# Side-chain recognition between a minibinder and a KTSC domain-containing protein

The target was a KTSC domain-containing protein from Pseudomonadota, possibly a single domain of it: MTRLAFILALLFAAPWEEAETVDVKDRGLVDLAPFTCQDVTRSSVISRVCYDSESQRMLVQRHASYEQYCDVPKNAIGALLNAPSMGQYFNANIKAADHDGNRLYDCPST

The starting design was a 67-residue helical minibinder: MTPRERYKRIKAQIDRAIADDPALKAAFDEGMKALTGDGPPKSDRQLRRYAHSMVWLAKQHGLELEQ

The predicted pose of the binder on its target:
């Protein structure tokens, strides 16, 4: 009796999560379900950071546009979120190209 | 210059700069771990990432490098 009532309460309290789909630049529609996303209010440039540790894919929302980055180490997410300037950190260490113009974290085209 | 040659050139300068400053060495090791994760760079893409990160961290600590 008590365990059955507990299960029913969990079903009623279960979080309602509808799968969110966003349009990612140079990719198309991406389902956010595998991502852990954090809204950002302390940056004038970045509004949301999403990361999937299994695929090591990062999505960054800048205004209304999402951009993707691949092979991003998990530690880089924490470093970005705690940086004194998230925008400067992102531009220098994630979005950046090297001195030869090669982008550091570009995703494969497909 | 190959990614490996550039990596080695930058790393040698940093290693000399931090050799007698344990606090700076610790800060640099922590910063590199956050930027690039653990383990040595093996691919050209990783070598480029490591070199870029080392240059950026050096600037944060006021180190001047020859690139």
């Amino acid at each position: 009796m008590t365990r059955l009532a507990f299960i029913l309460a969990l079903l009623f309290a279960a979080p309602w999560e509808e799968a969110e789909t966003v349009d990612v630049k140079d990719r198309g529609l991406v389902d956010l379900a595998p991502f852990t996303c954090q809204d950002v209010t302390r940056s004038s440039v970045i509004s949301r950071v999403c990361y999937d540790s299994e695929s090591q894919r990062m999505l960054v929302q800048r205004h209304a546009s999402y951009e993707q980055y691949c092979d991003v180490p998990k530690n880089a997410i924490g470093a970005l979120l705690n940086a004194p300037s998230m925008g400067q950190y992102f531009n220098a260490n994630i979005k950046a190209a090297d001195h030869d113009g090669n982008r550091l974290y570009d995703c494969p085209s497909t | 210059m190959t990614p490996r040659e550039r990596y080695k050139r930058i790393k040698a300068q940093i290693d000399r700069a931090i050799a007698d400053d344990p606090a700076l060495k610790a800060a640099f090791d922590e910063g590199m771990k956050a930027l690039t994760g653990d383990g040595p760079p093996k691919s050209d893409r990783q070598l480029r990432r490591y070199a870029h990160s080392m240059v950026w961290l050096a600037k944060q600590h006021g180190l001047e490098l020859e690139q």

All structures here were modelled, and every verdict on binding is a prediction from those models rather than a measurement.

The binder made most of its contacts through helix 3. Its Arg45 and Arg48 formed salt bridges with target Asp71 and Asp98, respectively, and its Arg49 lay against target Leu104 and Tyr105. Binder His52 hydrogen-bonded to the backbone of target Ala92, while binder Trp56 rested on target Tyr89, Ala92 and Asn93. From helix 2, Leu35 also met target Tyr89 and Asn93, and Ala34 made a backbone hydrogen bond with target Ala76. From helix 1, Arg6 leaned on target His99. The starting design served as the first working design.

1. The first candidate was R6N/L35T/R45H, predicted to bind far more loosely than the working design. No reliable bound arrangement emerged. The binder's contacts with target His99, Tyr89 and Asp71 had all relied on side chains that were now shorter, but no edit could be blamed individually.

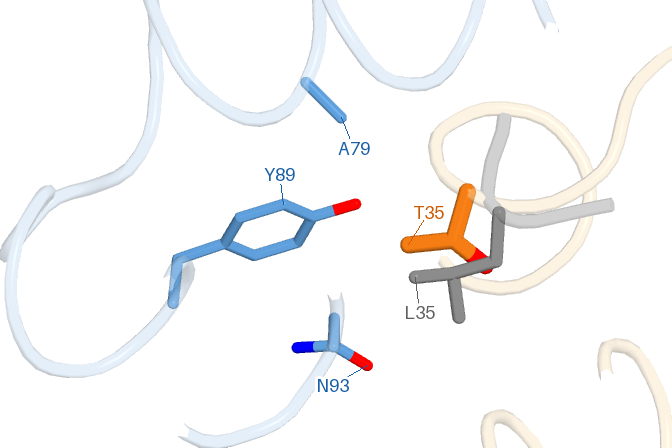
L35T beside target Ala79, Tyr89 and Asn93, with the old side chain gray, the new one orange and target residues blue. These views use one predicted model apiece and draw its polar contacts as dashes; some don't hold up in repeat predictions, and the text doesn't count them.

2. I would call L35F/R45N/V55T a large winner for predicted binding, and it became the working design. Binder Phe35 kept leucine's contacts with target Tyr89 and Asn93, perhaps covering them better with its ring. Binder Asn45 gave up arginine's salt bridge and hydrogen bonds, and position 55 made no lasting contact before or after. Binder Lys33 gained a backbone hydrogen bond to target Asn75, and in this design binder Arg49 paired with target Asp71. The credit could not be divided among the edits.

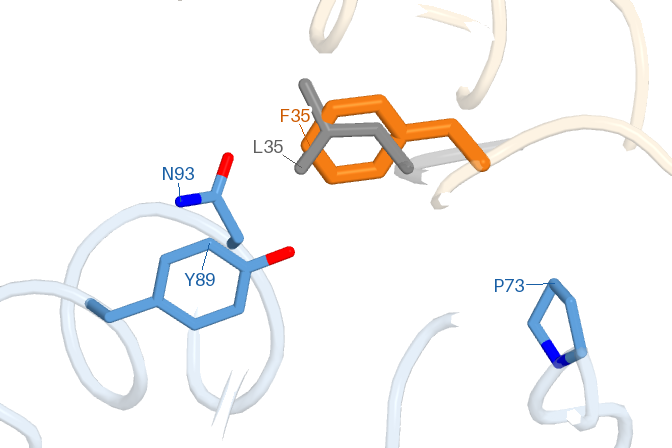
L35F with target Pro73, Tyr89 and Asn93.

3. Predicted affinity for R6M/R48A/R49L fell sharply. The model could not place the binder with confidence. These edits removed three positive charges, including the partners of target Asp98 and Asp71, so lost charge pairing was a plausible cause.

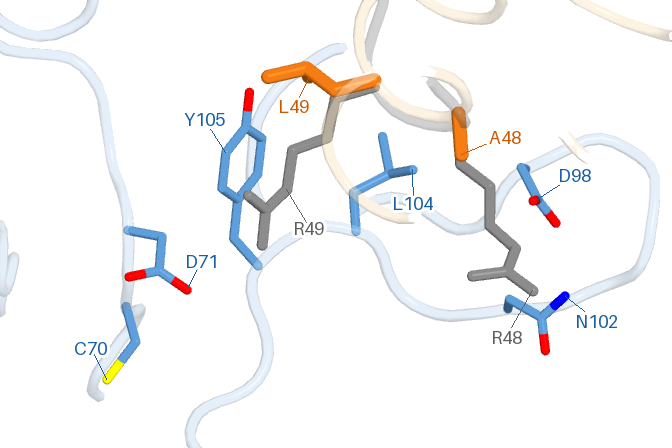
R49L and R48A, laid onto the earlier design's pose, near target Asp71, Asp98, Leu104 and Tyr105.

4. With H52N, affinity was expected to decrease greatly, and the binding mode became uncertain. Binder His52 had hydrogen-bonded to the backbone of target Ala92 while lying against target Leu104. Asparagine can also donate a hydrogen bond, but probably lacked the reach and flat ring to do both jobs.

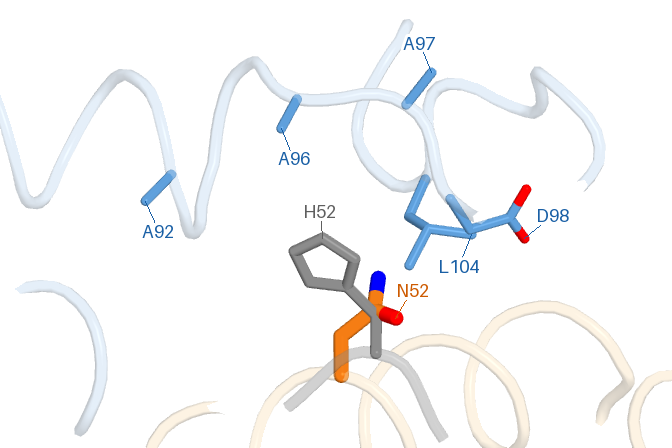
H52N among target Ala92, Asp98 and Leu104.

5. Next came R48M, modelled as a far weaker binder with no dependable pose. Methionine preserves much of arginine's length but none of its charge, which suggested that the salt bridge from binder Arg48 to target Asp98 mattered more than bulk.

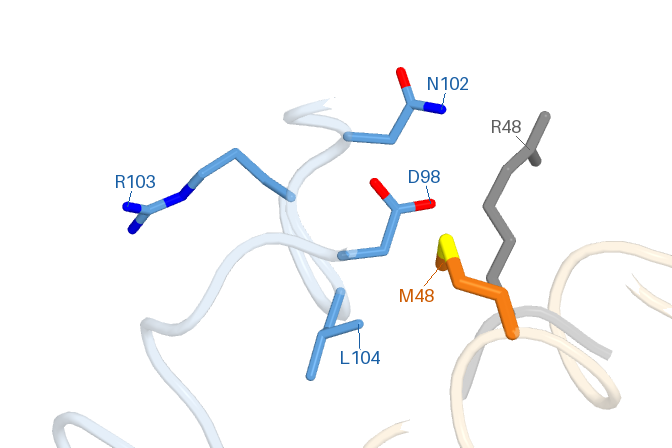
R48M near target Asp98, Asn102 and Leu104.

6. I would count A34L/F35W/H52R a heavy loser for predicted binding. Binder Leu34 touched target Ala79 in place of the backbone bond to Ala76, and binder Trp35 lost hold of target Tyr89 and Asn93. Binder Arg52 bonded to the backbone of target Ala92, Asn93 and Ala96, but binder Arg49 traded its salt bridge with target Asp71 for a backbone bond. The new contacts apparently did not repay the losses.

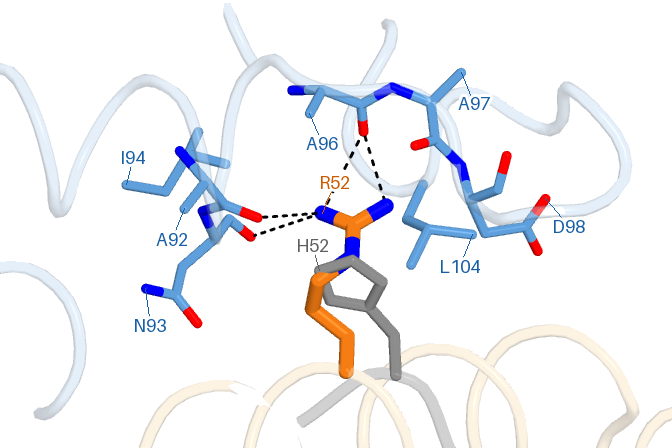
H52R with target Ala92, Asn93, Ala96 and Leu104.

7. For K33I/F35L/R48M, computed affinity dropped steeply, and no convincing complex formed. R48M had already done this alone, so little could be learned about isoleucine at binder position 33, by target Asn75, or the return to leucine against target Tyr89.

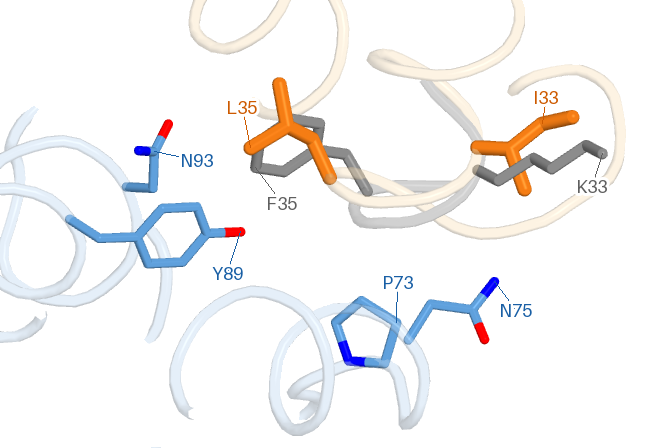
F35L and K33I with target Pro73, Asn75, Tyr89 and Asn93.

8. Given Q67A, affinity was predicted to decrease. The binder's terminal Gln67 had only grazed target His99, and alanine made no persistent contact. So faint an interaction did not readily explain the loss.

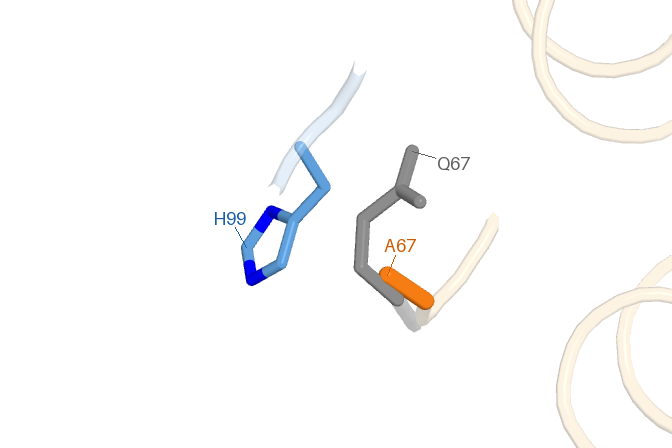
Q67A beside target His99.

9. The edit evaluated next was R48F, and the resulting binder was predicted to be far looser. Its placement was unresolved. An aromatic ring offers no charge to target Asp98, so the result supported the inference drawn from methionine.

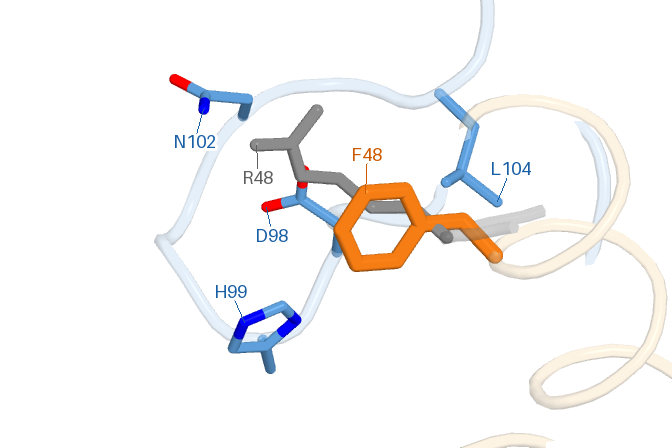
R48F near target Asp98, His99, Asn102 and Leu104.

10. I would judge R48S/R49M/H52I a major loser for modelled binding. No trustworthy pose remained. Helix 3 had shed the side chains that paired with target Asp98 and Asp71 and bonded to the backbone of target Ala92 and Leu104. Methionine and isoleucine could offer packing, but presumably could not replace that polar chemistry.

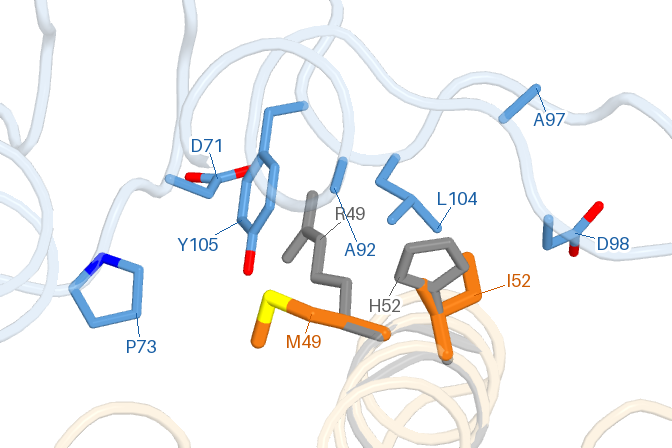
R49M and H52I, laid onto the earlier design's pose, near target Asp71, Ala92, Leu104 and Tyr105.

11. Predicted affinity for K33E/N45R/T55R went down a long way. Binder Glu33 kept the backbone bond to target Asn75, and binder Arg55 found no steady partner. The restored Arg45 formed a salt bridge with target Asp71, while binder Arg49 lost its own. The two arginines may have competed for one carboxylate, although the other charge changes could also have contributed.

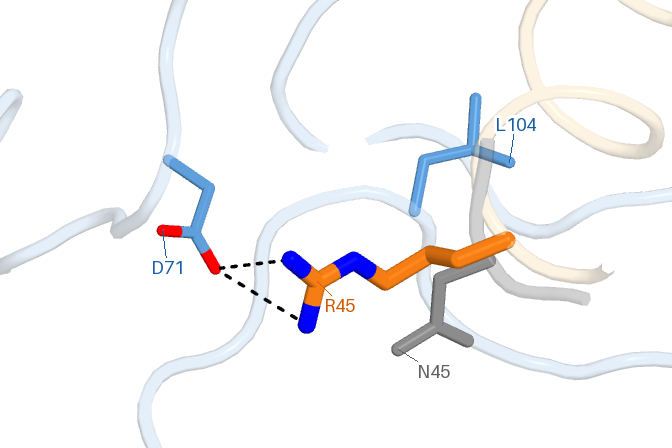
N45R with target Asp71 and Leu104.

12. In the case of K33N/R48Q/Q67H, affinity was expected to fall markedly, and the binder had no well-defined position. Glutamine at 48 could hydrogen-bond but not form the salt bridge with target Asp98. The accompanying edits, by target Asn75 and His99, kept this from being a clean test.

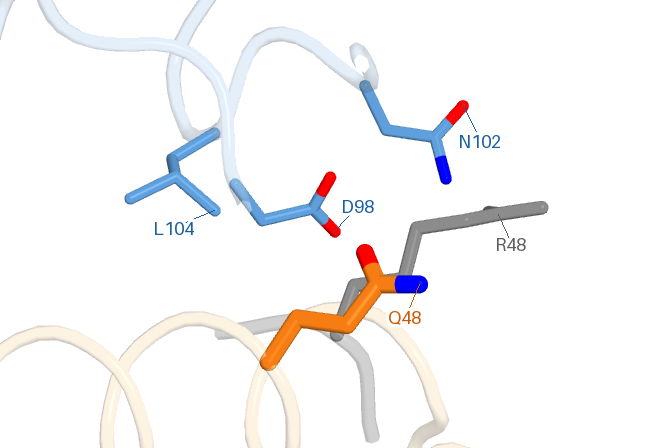
R48Q near target Asp98, Asn102 and Leu104.

13. F35M was then evaluated, giving a binder predicted to be tighter, which became the working design. Binder Met35 still lay against target Tyr89 and Asn93. Binder Arg49 gained a hydrogen bond to the backbone of target Asp71, while binder Ala34 lost its bond to target Ala76. The flexible side chain may have let the helices settle differently, and an aromatic ring was evidently not required.

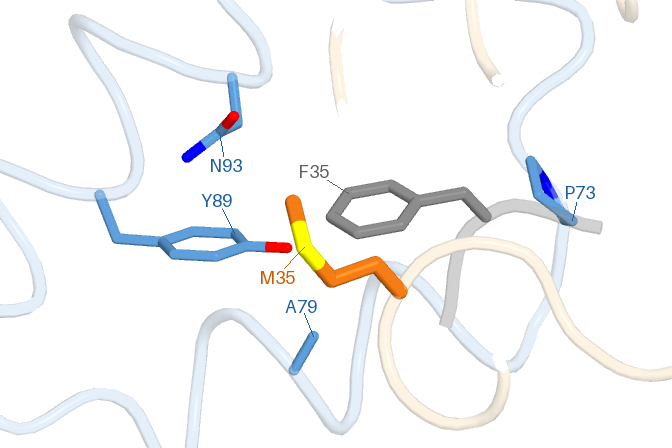
F35M with target Pro73, Ala79, Tyr89 and Asn93.

14. I would rate K33S/R48F/H52Y a severe loser for predicted binding. The model settled on no credible arrangement. R48F had been enough for that earlier, leaving open whether serine suited the site by target Asn75, or tyrosine the site between target Ala92 and Leu104.

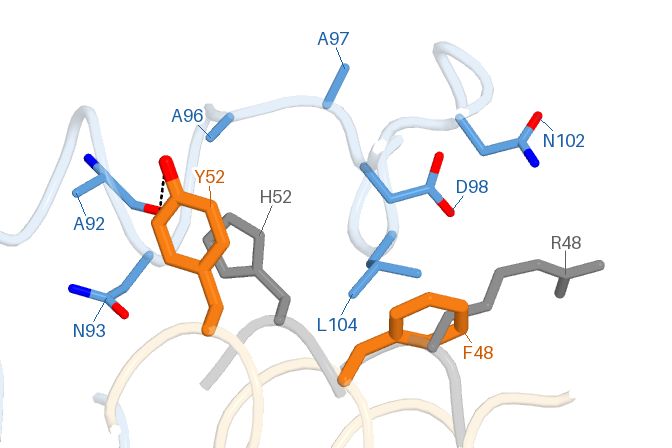
H52Y and R48F near target Ala92, Asp98 and Leu104.

15. Computed affinity for R6E/D29P/M35F declined sharply, with no secure pose. Binder Arg6 had by now added a salt bridge with target Asp100 to its contact with His99, and glutamate could have been repelled there. Binder position 29 had made no steady contact, but proline may have distorted helix 2. Phenylalanine at 35 had been accommodated before and seemed the least likely cause.

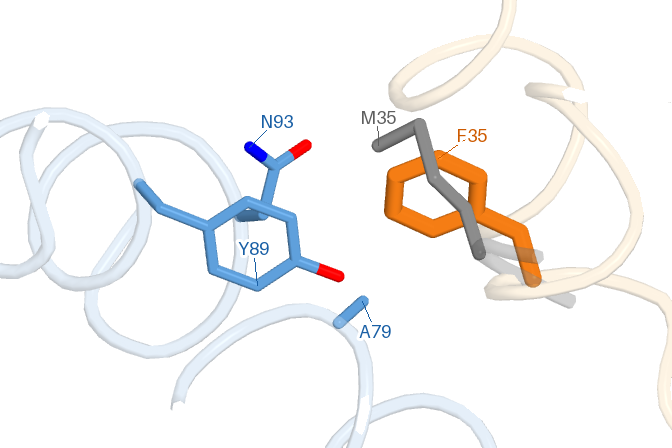
M35F with target Ala79, Tyr89 and Asn93.

16. With G31A/M35F/D38E, affinity was predicted to increase, and this candidate became the working design. Binder Phe35 kept the packing on target Tyr89 and Asn93 and added a backbone hydrogen bond to target Tyr105. Binder Ala31, like the glycine before it, made no lasting contact but may have steadied helix 2. Binder Glu38 newly brushed target Asn75, against which binder Lys33 and Ala34 now packed, though Lys33 lost its hydrogen bond. Binder His52 also reached target Ala96. Since methionine had beaten phenylalanine in isolation, the gain probably depended on the accompanying edits.

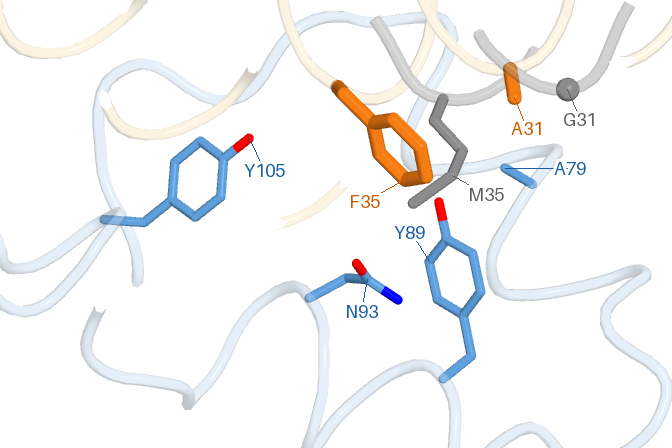
M35F and G31A with target Ala79, Tyr89, Asn93 and Tyr105.

Candidate 16 was the best overall. It carried G31A/L35F/D38E/R45N/V55T relative to the start, had a confidently modelled interface and was predicted to bind far better than the starting design.

Its sequence was: MTPRERYKRIKAQIDRAIADDPALKAAFDEAMKAFTGEGPPKSDNQLRRYAHSMTWLAKQHGLELEQ

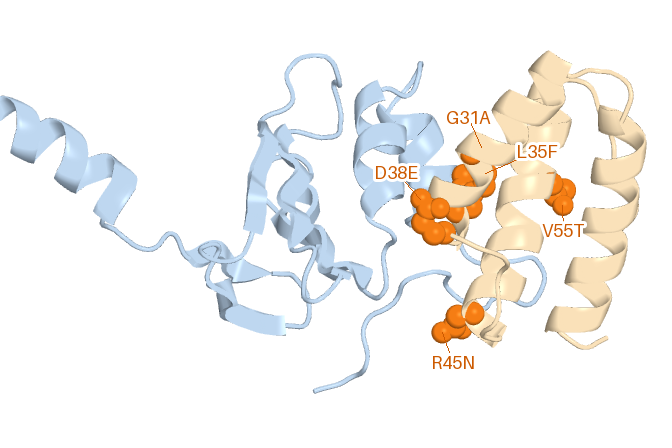
The whole final complex, with the target pale blue, the binder pale orange and side chains that differ from the start as orange spheres.

For this target, the predictions favored positive charge facing the acidic loops and nonpolar packing against the helix bearing Tyr89. Binder Arg49 served target Asp71, Leu104 and Tyr105, and binder Arg6 met target His99, although neither was edited alone. Every candidate that replaced binder Arg48, the partner of target Asp98, fared far worse, even though that salt bridge was not evident in the final model. Binder position 52 did best as histidine, bonding to the backbone of target Ala92 and resting on Leu104. Against target Tyr89 and Asn93, the models favored methionine or phenylalanine at binder position 35, depending on its neighbors. They were accompanied there by binder Trp56 and, finally, a hydrogen bond from binder Ser53 to target Asn93, both positions untested.

The clearest predicted hazards were a neutral side chain at binder position 48, asparagine at 52 and, less severely, alanine at 67. On evidence from combined edits only, the predictions also argued against tryptophan at 35, a second arginine at 45 contesting target Asp71, negative charge at 6 and proline within helix 2.